Q: A methionine sits in a loop of the target, a DUF1508 domain-containing protein, among residues from neighbouring strands. What meets it?

Target: MSGCYEISKAKDDQFRFVLKAGNGEIILTSELYKAKASAQTGISSVQKNSLDDSKFDRLEAKNGKAYFNLKAANHQIIGTSQMYASVASRDNGIESVKKNGPTENIKDLTHVES

Starting minibinder: MSKRERRELRHEGIALIMSMAAENGLGKYLDDVVDDFMLMFKKMSNNVTYDQVVALNKKIIADKIKELQ

This is the structural model for those sequences.
């Protein structure tokens, strides 16, 4: 049951995090942040908002596949899912984010290159 | 296009390139190609279309495949 956030240094000196389920699958990815502290605040926002079903925006892509965004209270998108072949699979992804999002397990990969 | 519409298109593009990476056996490079999309999308015009997002994602995937050969 050990979901995990991974925060890493992205290209162009920016930062990104992902949320992984216990099987290592990435179930939510963030946008790019210019500061590490902003990415850390983004993780805290996912931890808080992932428990609230009303914060999940259930979407159909233009190619017909399903995906979702997780939003903060201010309506900012704080994470985006992969695309799923069905609504059922997308809804299972949402349940996975609800289960794993509250985790305090954060792997900080930004210090690997110290 | 509005700022909301552009933001929604950016996130749809993120979901799309994640799916394309998986379909092309690039799961190990998922973070890399997603980062490329986000950085390149930022530079696109204010009137970016879905078709342009698809084309960008296809180019990123093709370039990654070529880089790994």
């Amino acid at each position: 049951m050990s979901g995990c956030y991974e925060i890493s240094k992205a290209k162009d000196d920016q930062f990104r995090f992902v949320l992984k389920a216990g099987n290592g699958e990435i179930i939510l990815t963030s946008e790019l942040y210019k500061a590490k502290a902003s990415a850390q605040t983004g993780i805290s926002s996912v931890q808080k908002n992932s428990l609230d079903d009303s914060k999940f925006d259930r979407l159909e892509a233009k190619n017909g596949k399903a995906y979702f965004n997780l939003k903060a209270a201010n309506h900012q998108i704080i994470g985006t899912s992969q695309m799923y072949a069905s609504v059922a699979s997308r809804d299972n992804g949402i349940e996975s984010v609800k289960k794993n999002g509250p985790t305090e397990n954060i792997k900080d990969l930004t210090h690997v290159e110290s | 296009m509005s700022k909301r519409e552009r933001r929604e298109l950016r996130h749809e593009g993120i979901a799309l390139i994640m799916s394309m990476a998986a379909e092309n056996g690039l799961g190990k490079y998922l973070d890399d190609v997603v980062d490329d999309f986000m950085l390149m999308f930022k530079k696109m015009s204010n009137n970016v279309t879905y078709d342009q997002v698809v084309a960008l994602n296809k180019k990123i995937i093709a370039d990654k495949i070529k880089e790994l050969q």

A: That methionine, Met83, meets the first of the binder's three helices, which also lies against the target's Tyr67. The second helix reaches the target's Lys11, Arg16 and Leu32, and the third touches its Lys62. The structures are computed rather than measured, as is every verdict on whether an edit strengthens binding, weakens it or leaves it alone.

Q: What does R7F+L30P do to the starting design?

A: The calculation disfavors it. Both new side chains keep the old partners, Phe7 against the target's Ile77 and Pro30 against its Ile26, but the binder's Asp32 loses its salt bridge to Lys11. Proline may strain the second helix, though the edits cannot be separated.

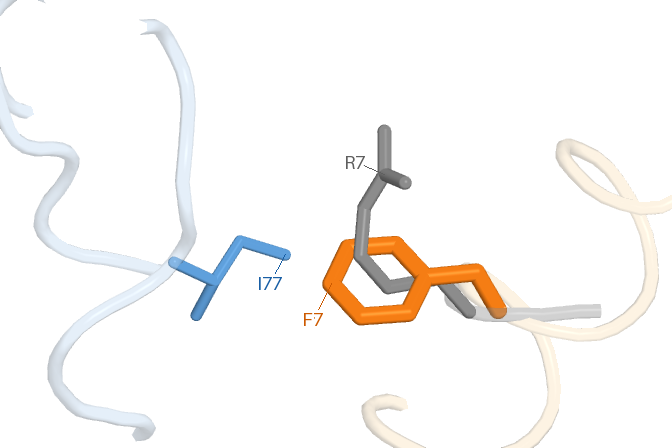
R7F beside the target's Ile77, with the old side chain gray, the new one orange and target residues blue. Throughout, dashed lines are the polar contacts of just the one model drawn; some don't hold up in repeat predictions, and the text doesn't count them.

Q: And A15W?

A: It is predicted to bind more weakly. Ala15, in the first helix, rests against the target's Tyr67 and Met83. Tryptophan instead reaches Ile26, Thr29, Ser81 and Gln82, and the binder shifts, breaking its Glu12 salt bridge to Lys62. The ring seems too large for the original position.

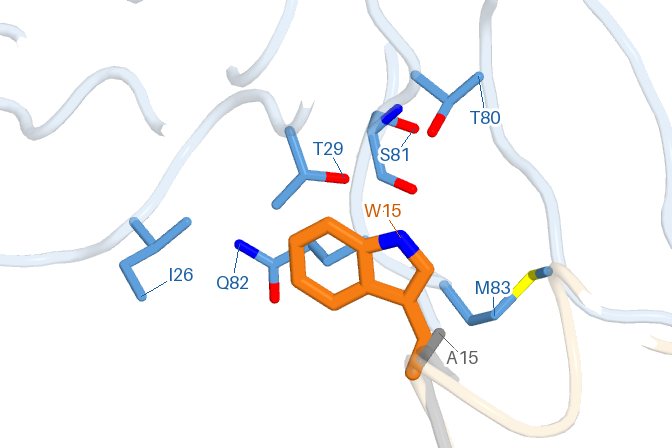
A15W near the target's Ile26, Thr29, Ser81 and Gln82, with the old binder laid onto the new pose.

Q: How does E12Q fare?

A: It is strongly disfavored. Glu12, also in the first helix, forms a salt bridge with the target's Lys62 and a hydrogen bond to its backbone. Neutral glutamine still lies against Ala61 and Tyr67 but loses both links, which probably explains the cost here.

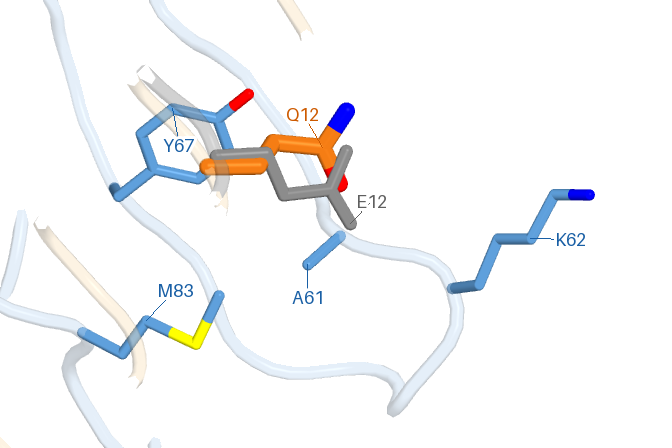
E12Q with the target's Ala61, Lys62 and Tyr67.

Q: What about A15V?

A: Predicted binding is much weaker. The binder has no reliable placement, so new contacts cannot be read. Branched valine may crowd the target's Tyr67 and Met83, where alanine fits.

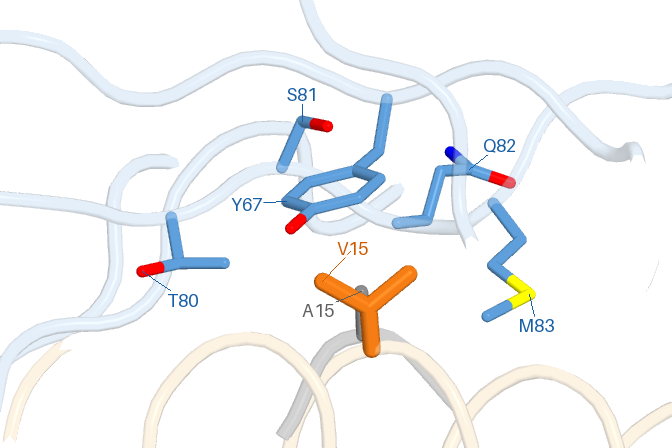
A15V near the target's Tyr67 and Met83.

Q: What comes of E23Y+Y50Q?

A: The calculation strongly disfavors the pair. Tyr23 finds no lasting partner to replace the glutamate's salt bridge with the target's Lys65. Gln50, in the third helix, still touches Lys62, but the binder's Glu12 loses its polar links to that lysine. Either edit could be responsible.

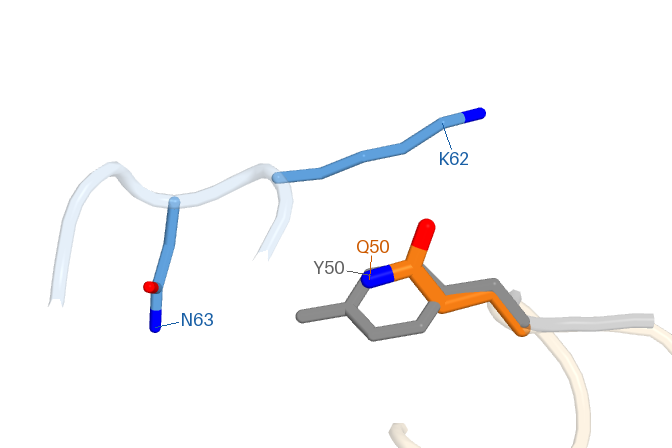
Y50Q beside the target's Lys62 and Asn63.

Q: And H11R?

A: This design is predicted to bind more weakly. In the first helix, His11 touches the target's Ile77 and hydrogen-bonds to Thr80. Arginine keeps Ile77 but trades the hydrogen bond for a salt bridge with Glu31, and nearby packing is lost. The compact ring apparently fits better.

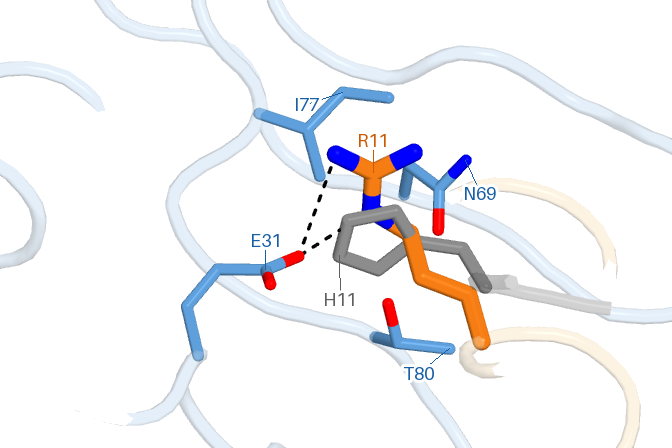
H11R among the target's Glu31, Ile77 and Thr80.

Q: What does E23D do?

A: Predicted binding is essentially unchanged, and the starting design remains the incumbent. The shorter acid gives up the salt bridge to the target's Lys65, while the binder's Ser19 gains contact with Met83. That bridge looks dispensable.

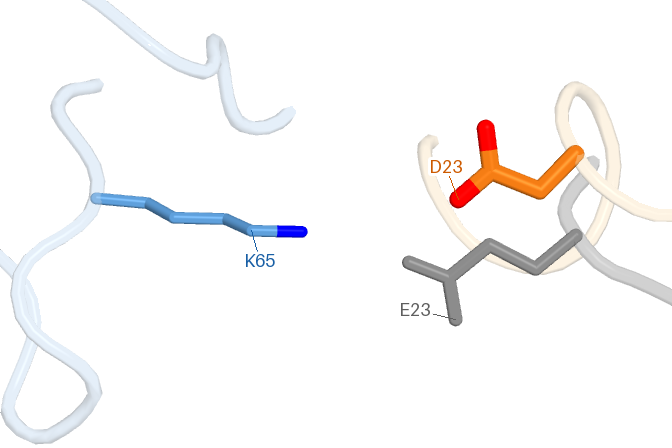
E23D and the target's Lys65.

Q: How about L16Y+M18Y?

A: It is disfavored by the calculation. In the first helix, Tyr16 keeps leucine's contact with the target's Met83. Tyr18 retains Ser81 and Gln82, leaves Thr29 and hydrogen-bonds to the Ile26 backbone. Rigid rings may fit less comfortably than aliphatic chains, but neither is tested alone.

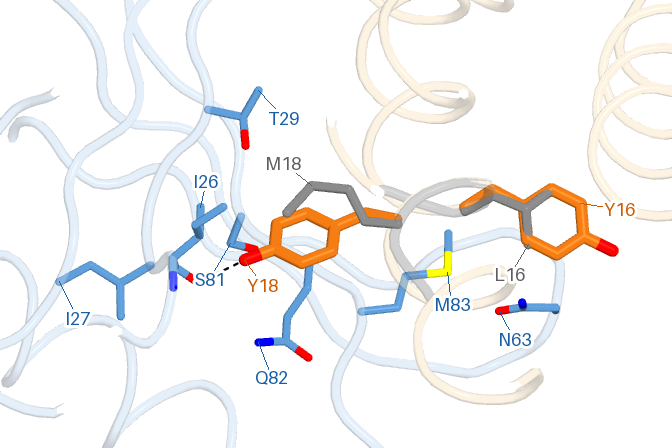
L16Y+M18Y with the target's Ile26, Thr29, Gln82 and Met83.

Q: And E12D?

A: Much weaker binding is predicted, with no trustworthy arrangement of the complex. Aspartate keeps the charge but is one carbon shorter, so it may fail to reach the target's Lys62 while lying against Ala61 and Tyr67.

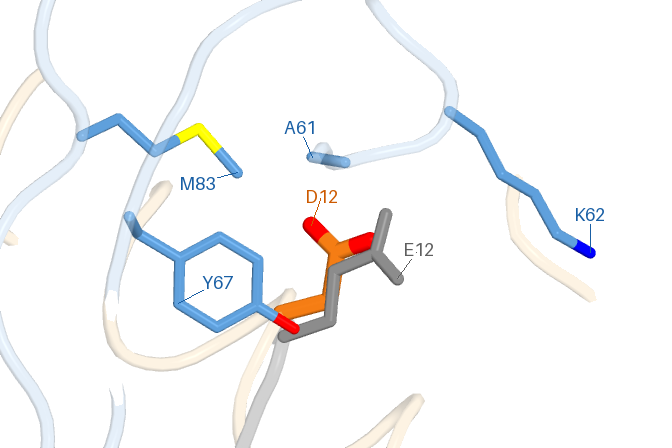
E12D near the target's Ala61, Lys62 and Tyr67.

Q: What happens with M38R?

A: It is predicted to bind more tightly and becomes the incumbent. Met38, in the second helix, lies against the target's Glu31 and Leu32. Arginine keeps the Leu32 contact and hydrogen-bonds to the Ser30 backbone, while the binder's Asp35 gains a hydrogen bond to the Lys11 backbone. A long chain with a polar tip seems to suit this spot.

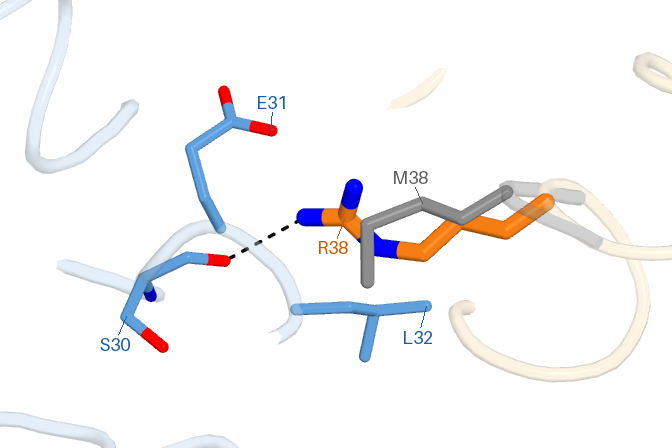
M38R beside the target's Ser30, Glu31 and Leu32.

Q: With Arg38 in place, what does Y50L do?

A: The calculation strongly disfavors it. Leucine touches the target's Lys62 just as tyrosine does, so the contacts leave the drop unexplained.

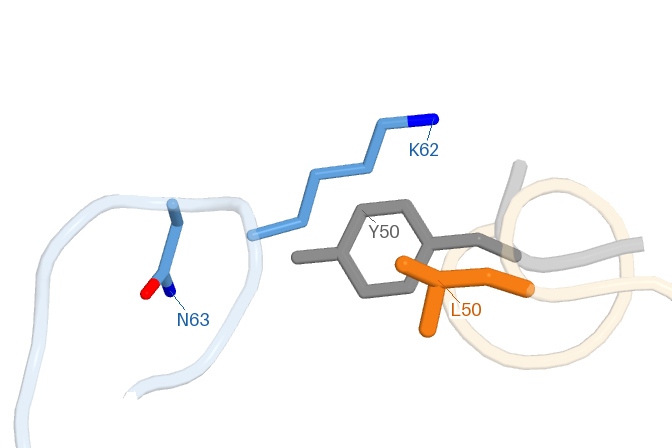
Y50L next to the target's Lys62 and Asn63.

Q: And E12Y+D31A?

A: This pair is predicted to bind far more weakly. Tyr12 meets the target's Ala61 and Met83 but abandons Lys62 and Tyr67. Ala31, in the second helix, only grazes Arg16, against which the aspartate rests. The binder's Asp32 and Asp35 also lose their hold on Lys11. Both helices suffer, so neither edit can be singled out.

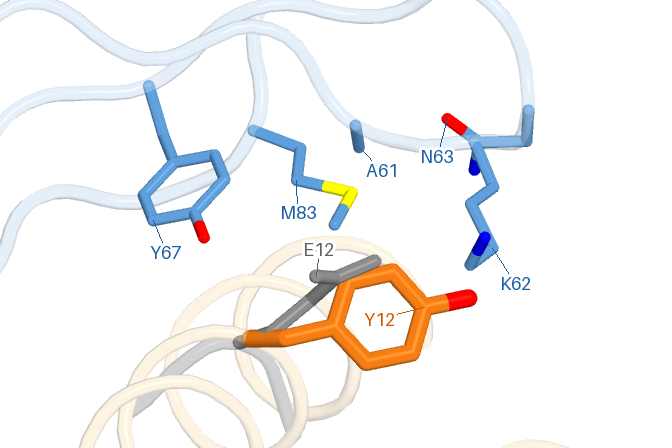
E12Y with the target's Ala61, Lys62, Tyr67 and Met83.

Q: How does L39Y turn out?

A: It is heavily disfavored. In the second helix, Leu39 touches the target's Asp12, whereas tyrosine leans on Lys11. The binder's Asp32 and Asp35 lose their polar links to that lysine, suggesting that the ring disturbs them.

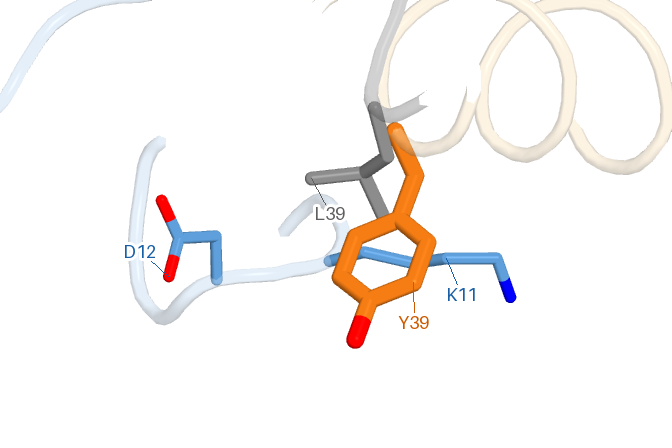
L39Y beside the target's Lys11 and Asp12.

Q: What about A15M?

A: Predicted binding falls sharply, and no dependable placement emerges. Even a flexible chain seems too large for alanine's space against the target's Tyr67, Gln82 and Met83, in keeping with valine and tryptophan.

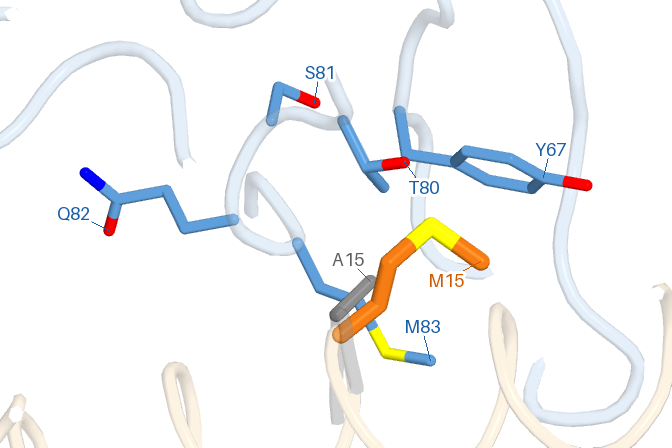
A15M near the target's Tyr67, Gln82 and Met83.

Q: And E12Q+L30I?

A: The calculation favors it, and both edits join Arg38 in the incumbent. Gln12 forfeits the salt bridge but this time keeps the hydrogen bond to the target's Lys62 backbone. Ile30 touches Ile26 as leucine does, and the binder's Tyr50 gains packing and a hydrogen bond with Asn63. Since E12Q alone is strongly disfavored in the starting design, its effect appears to depend on its surroundings. Neither edit can claim the gain alone.

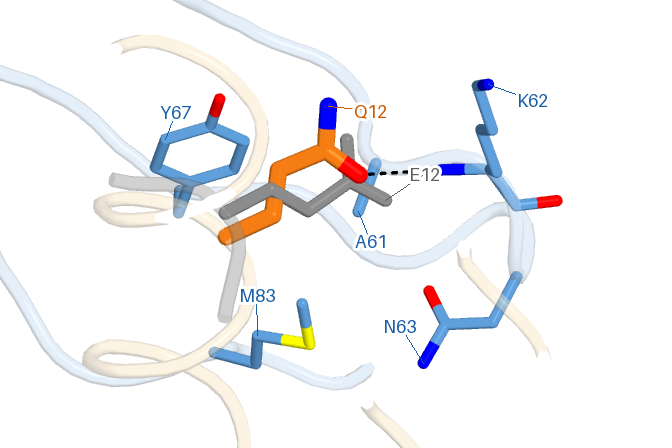
E12Q with the target's Ala61, Lys62, Asn63 and Tyr67.

Q: What does D31N do?

A: Tighter binding is predicted, so Asn31 is carried forward. Like the aspartate, it rests against the target's Arg16, and the contacts do not explain the gain. The acid has no salt bridge there in the preceding incumbent, so its charge may contribute little.

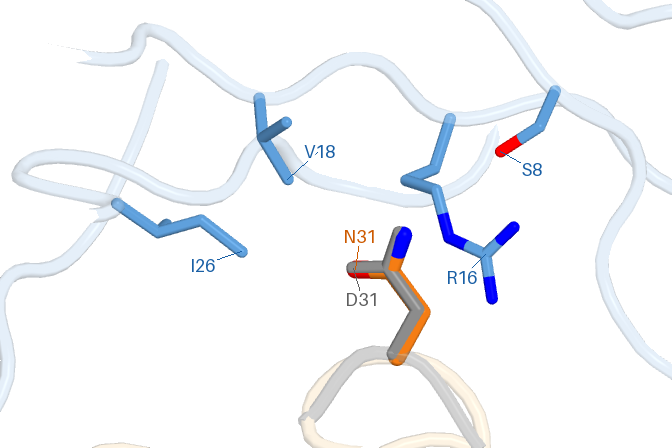
D31N among the target's Ser8, Arg16, Val18 and Ile26.

Q: How about Q12M+Y50L?

A: The calculation rates it about level with the incumbent, which stays. Met12 keeps only the target's Tyr67, and Leu50 has no steady partner, so the hydrogen bonds to Lys62 and Asn63 disappear. The contacts do not explain why this is tolerated when Y50L alone is so costly in an earlier design.

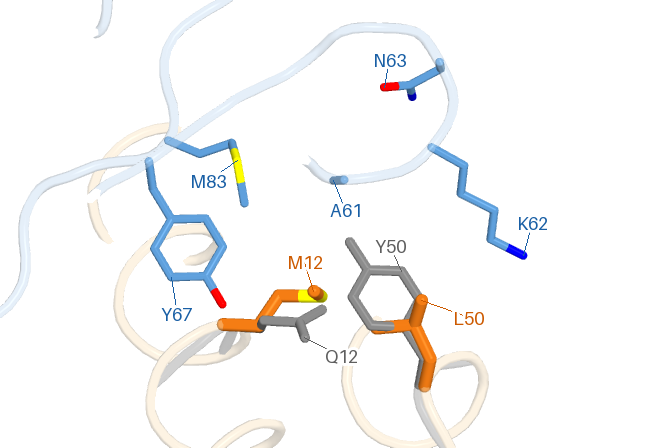
Q12M+Y50L near the target's Lys62, Asn63 and Tyr67.

Q: And R10K?

A: It leaves predicted binding about the same and is not kept. Lysine preserves the first helix's salt bridge to the target's Glu31, so either positive side chain seems to serve.

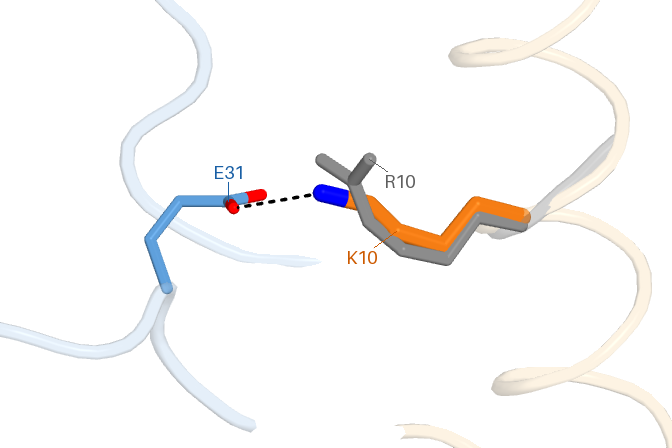
R10K and the target's Glu31.

Q: Which design is best overall?

A: The one carrying E12Q+L30I+D31N+M38R. It is strongly favored over the start, and its interface is modelled with confidence.

Final minibinder: MSKRERRELRHQGIALIMSMAAENGLGKYINDVVDDFRLMFKKMSNNVTYDQVVALNKKIIADKIKELQ

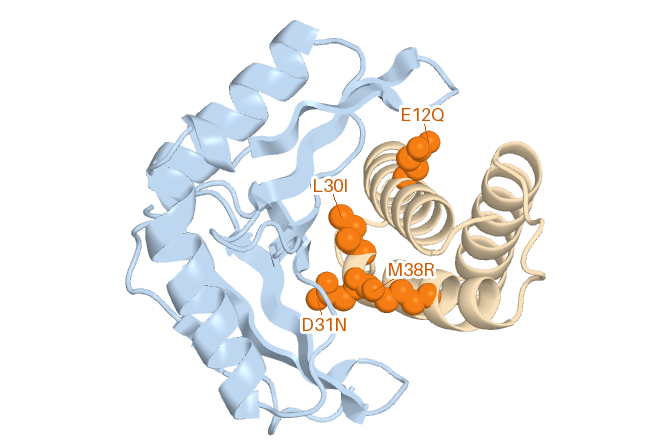
The whole final complex, with the target pale blue, the binder pale orange and side chains that differ from the start as orange spheres.

Q: What does this target want from a binder?

A: On the binder's first helix, the predictions favor a tiny Ala15 against the target's Tyr67 and Met83, His11 by Ile77 and Thr80, and a positive residue at position 10 facing Glu31. Position 12 does best with glutamate or glutamine reaching the Lys62 backbone, although the choice depends on the rest of the design and methionine is tolerated alongside Leu50. Leu16 and Met18 supply aliphatic packing.

On the second helix, they favor Arg38 reaching the target's Ser30 backbone, neutral Asn31 against Arg16 and an aliphatic residue at position 30 on Ile26. The binder's Asp32, Asp35 and Asp36 supply acids around Lys11 and Arg16. On the third helix, Tyr50 is the safer choice beside Lys62 and Asn63.

The predictions argue against enlarging Ala15, shortening position 12 to aspartate, putting arginine at position 11 or tyrosine at position 39, and disturbing the binder's hold on the target's Lys11.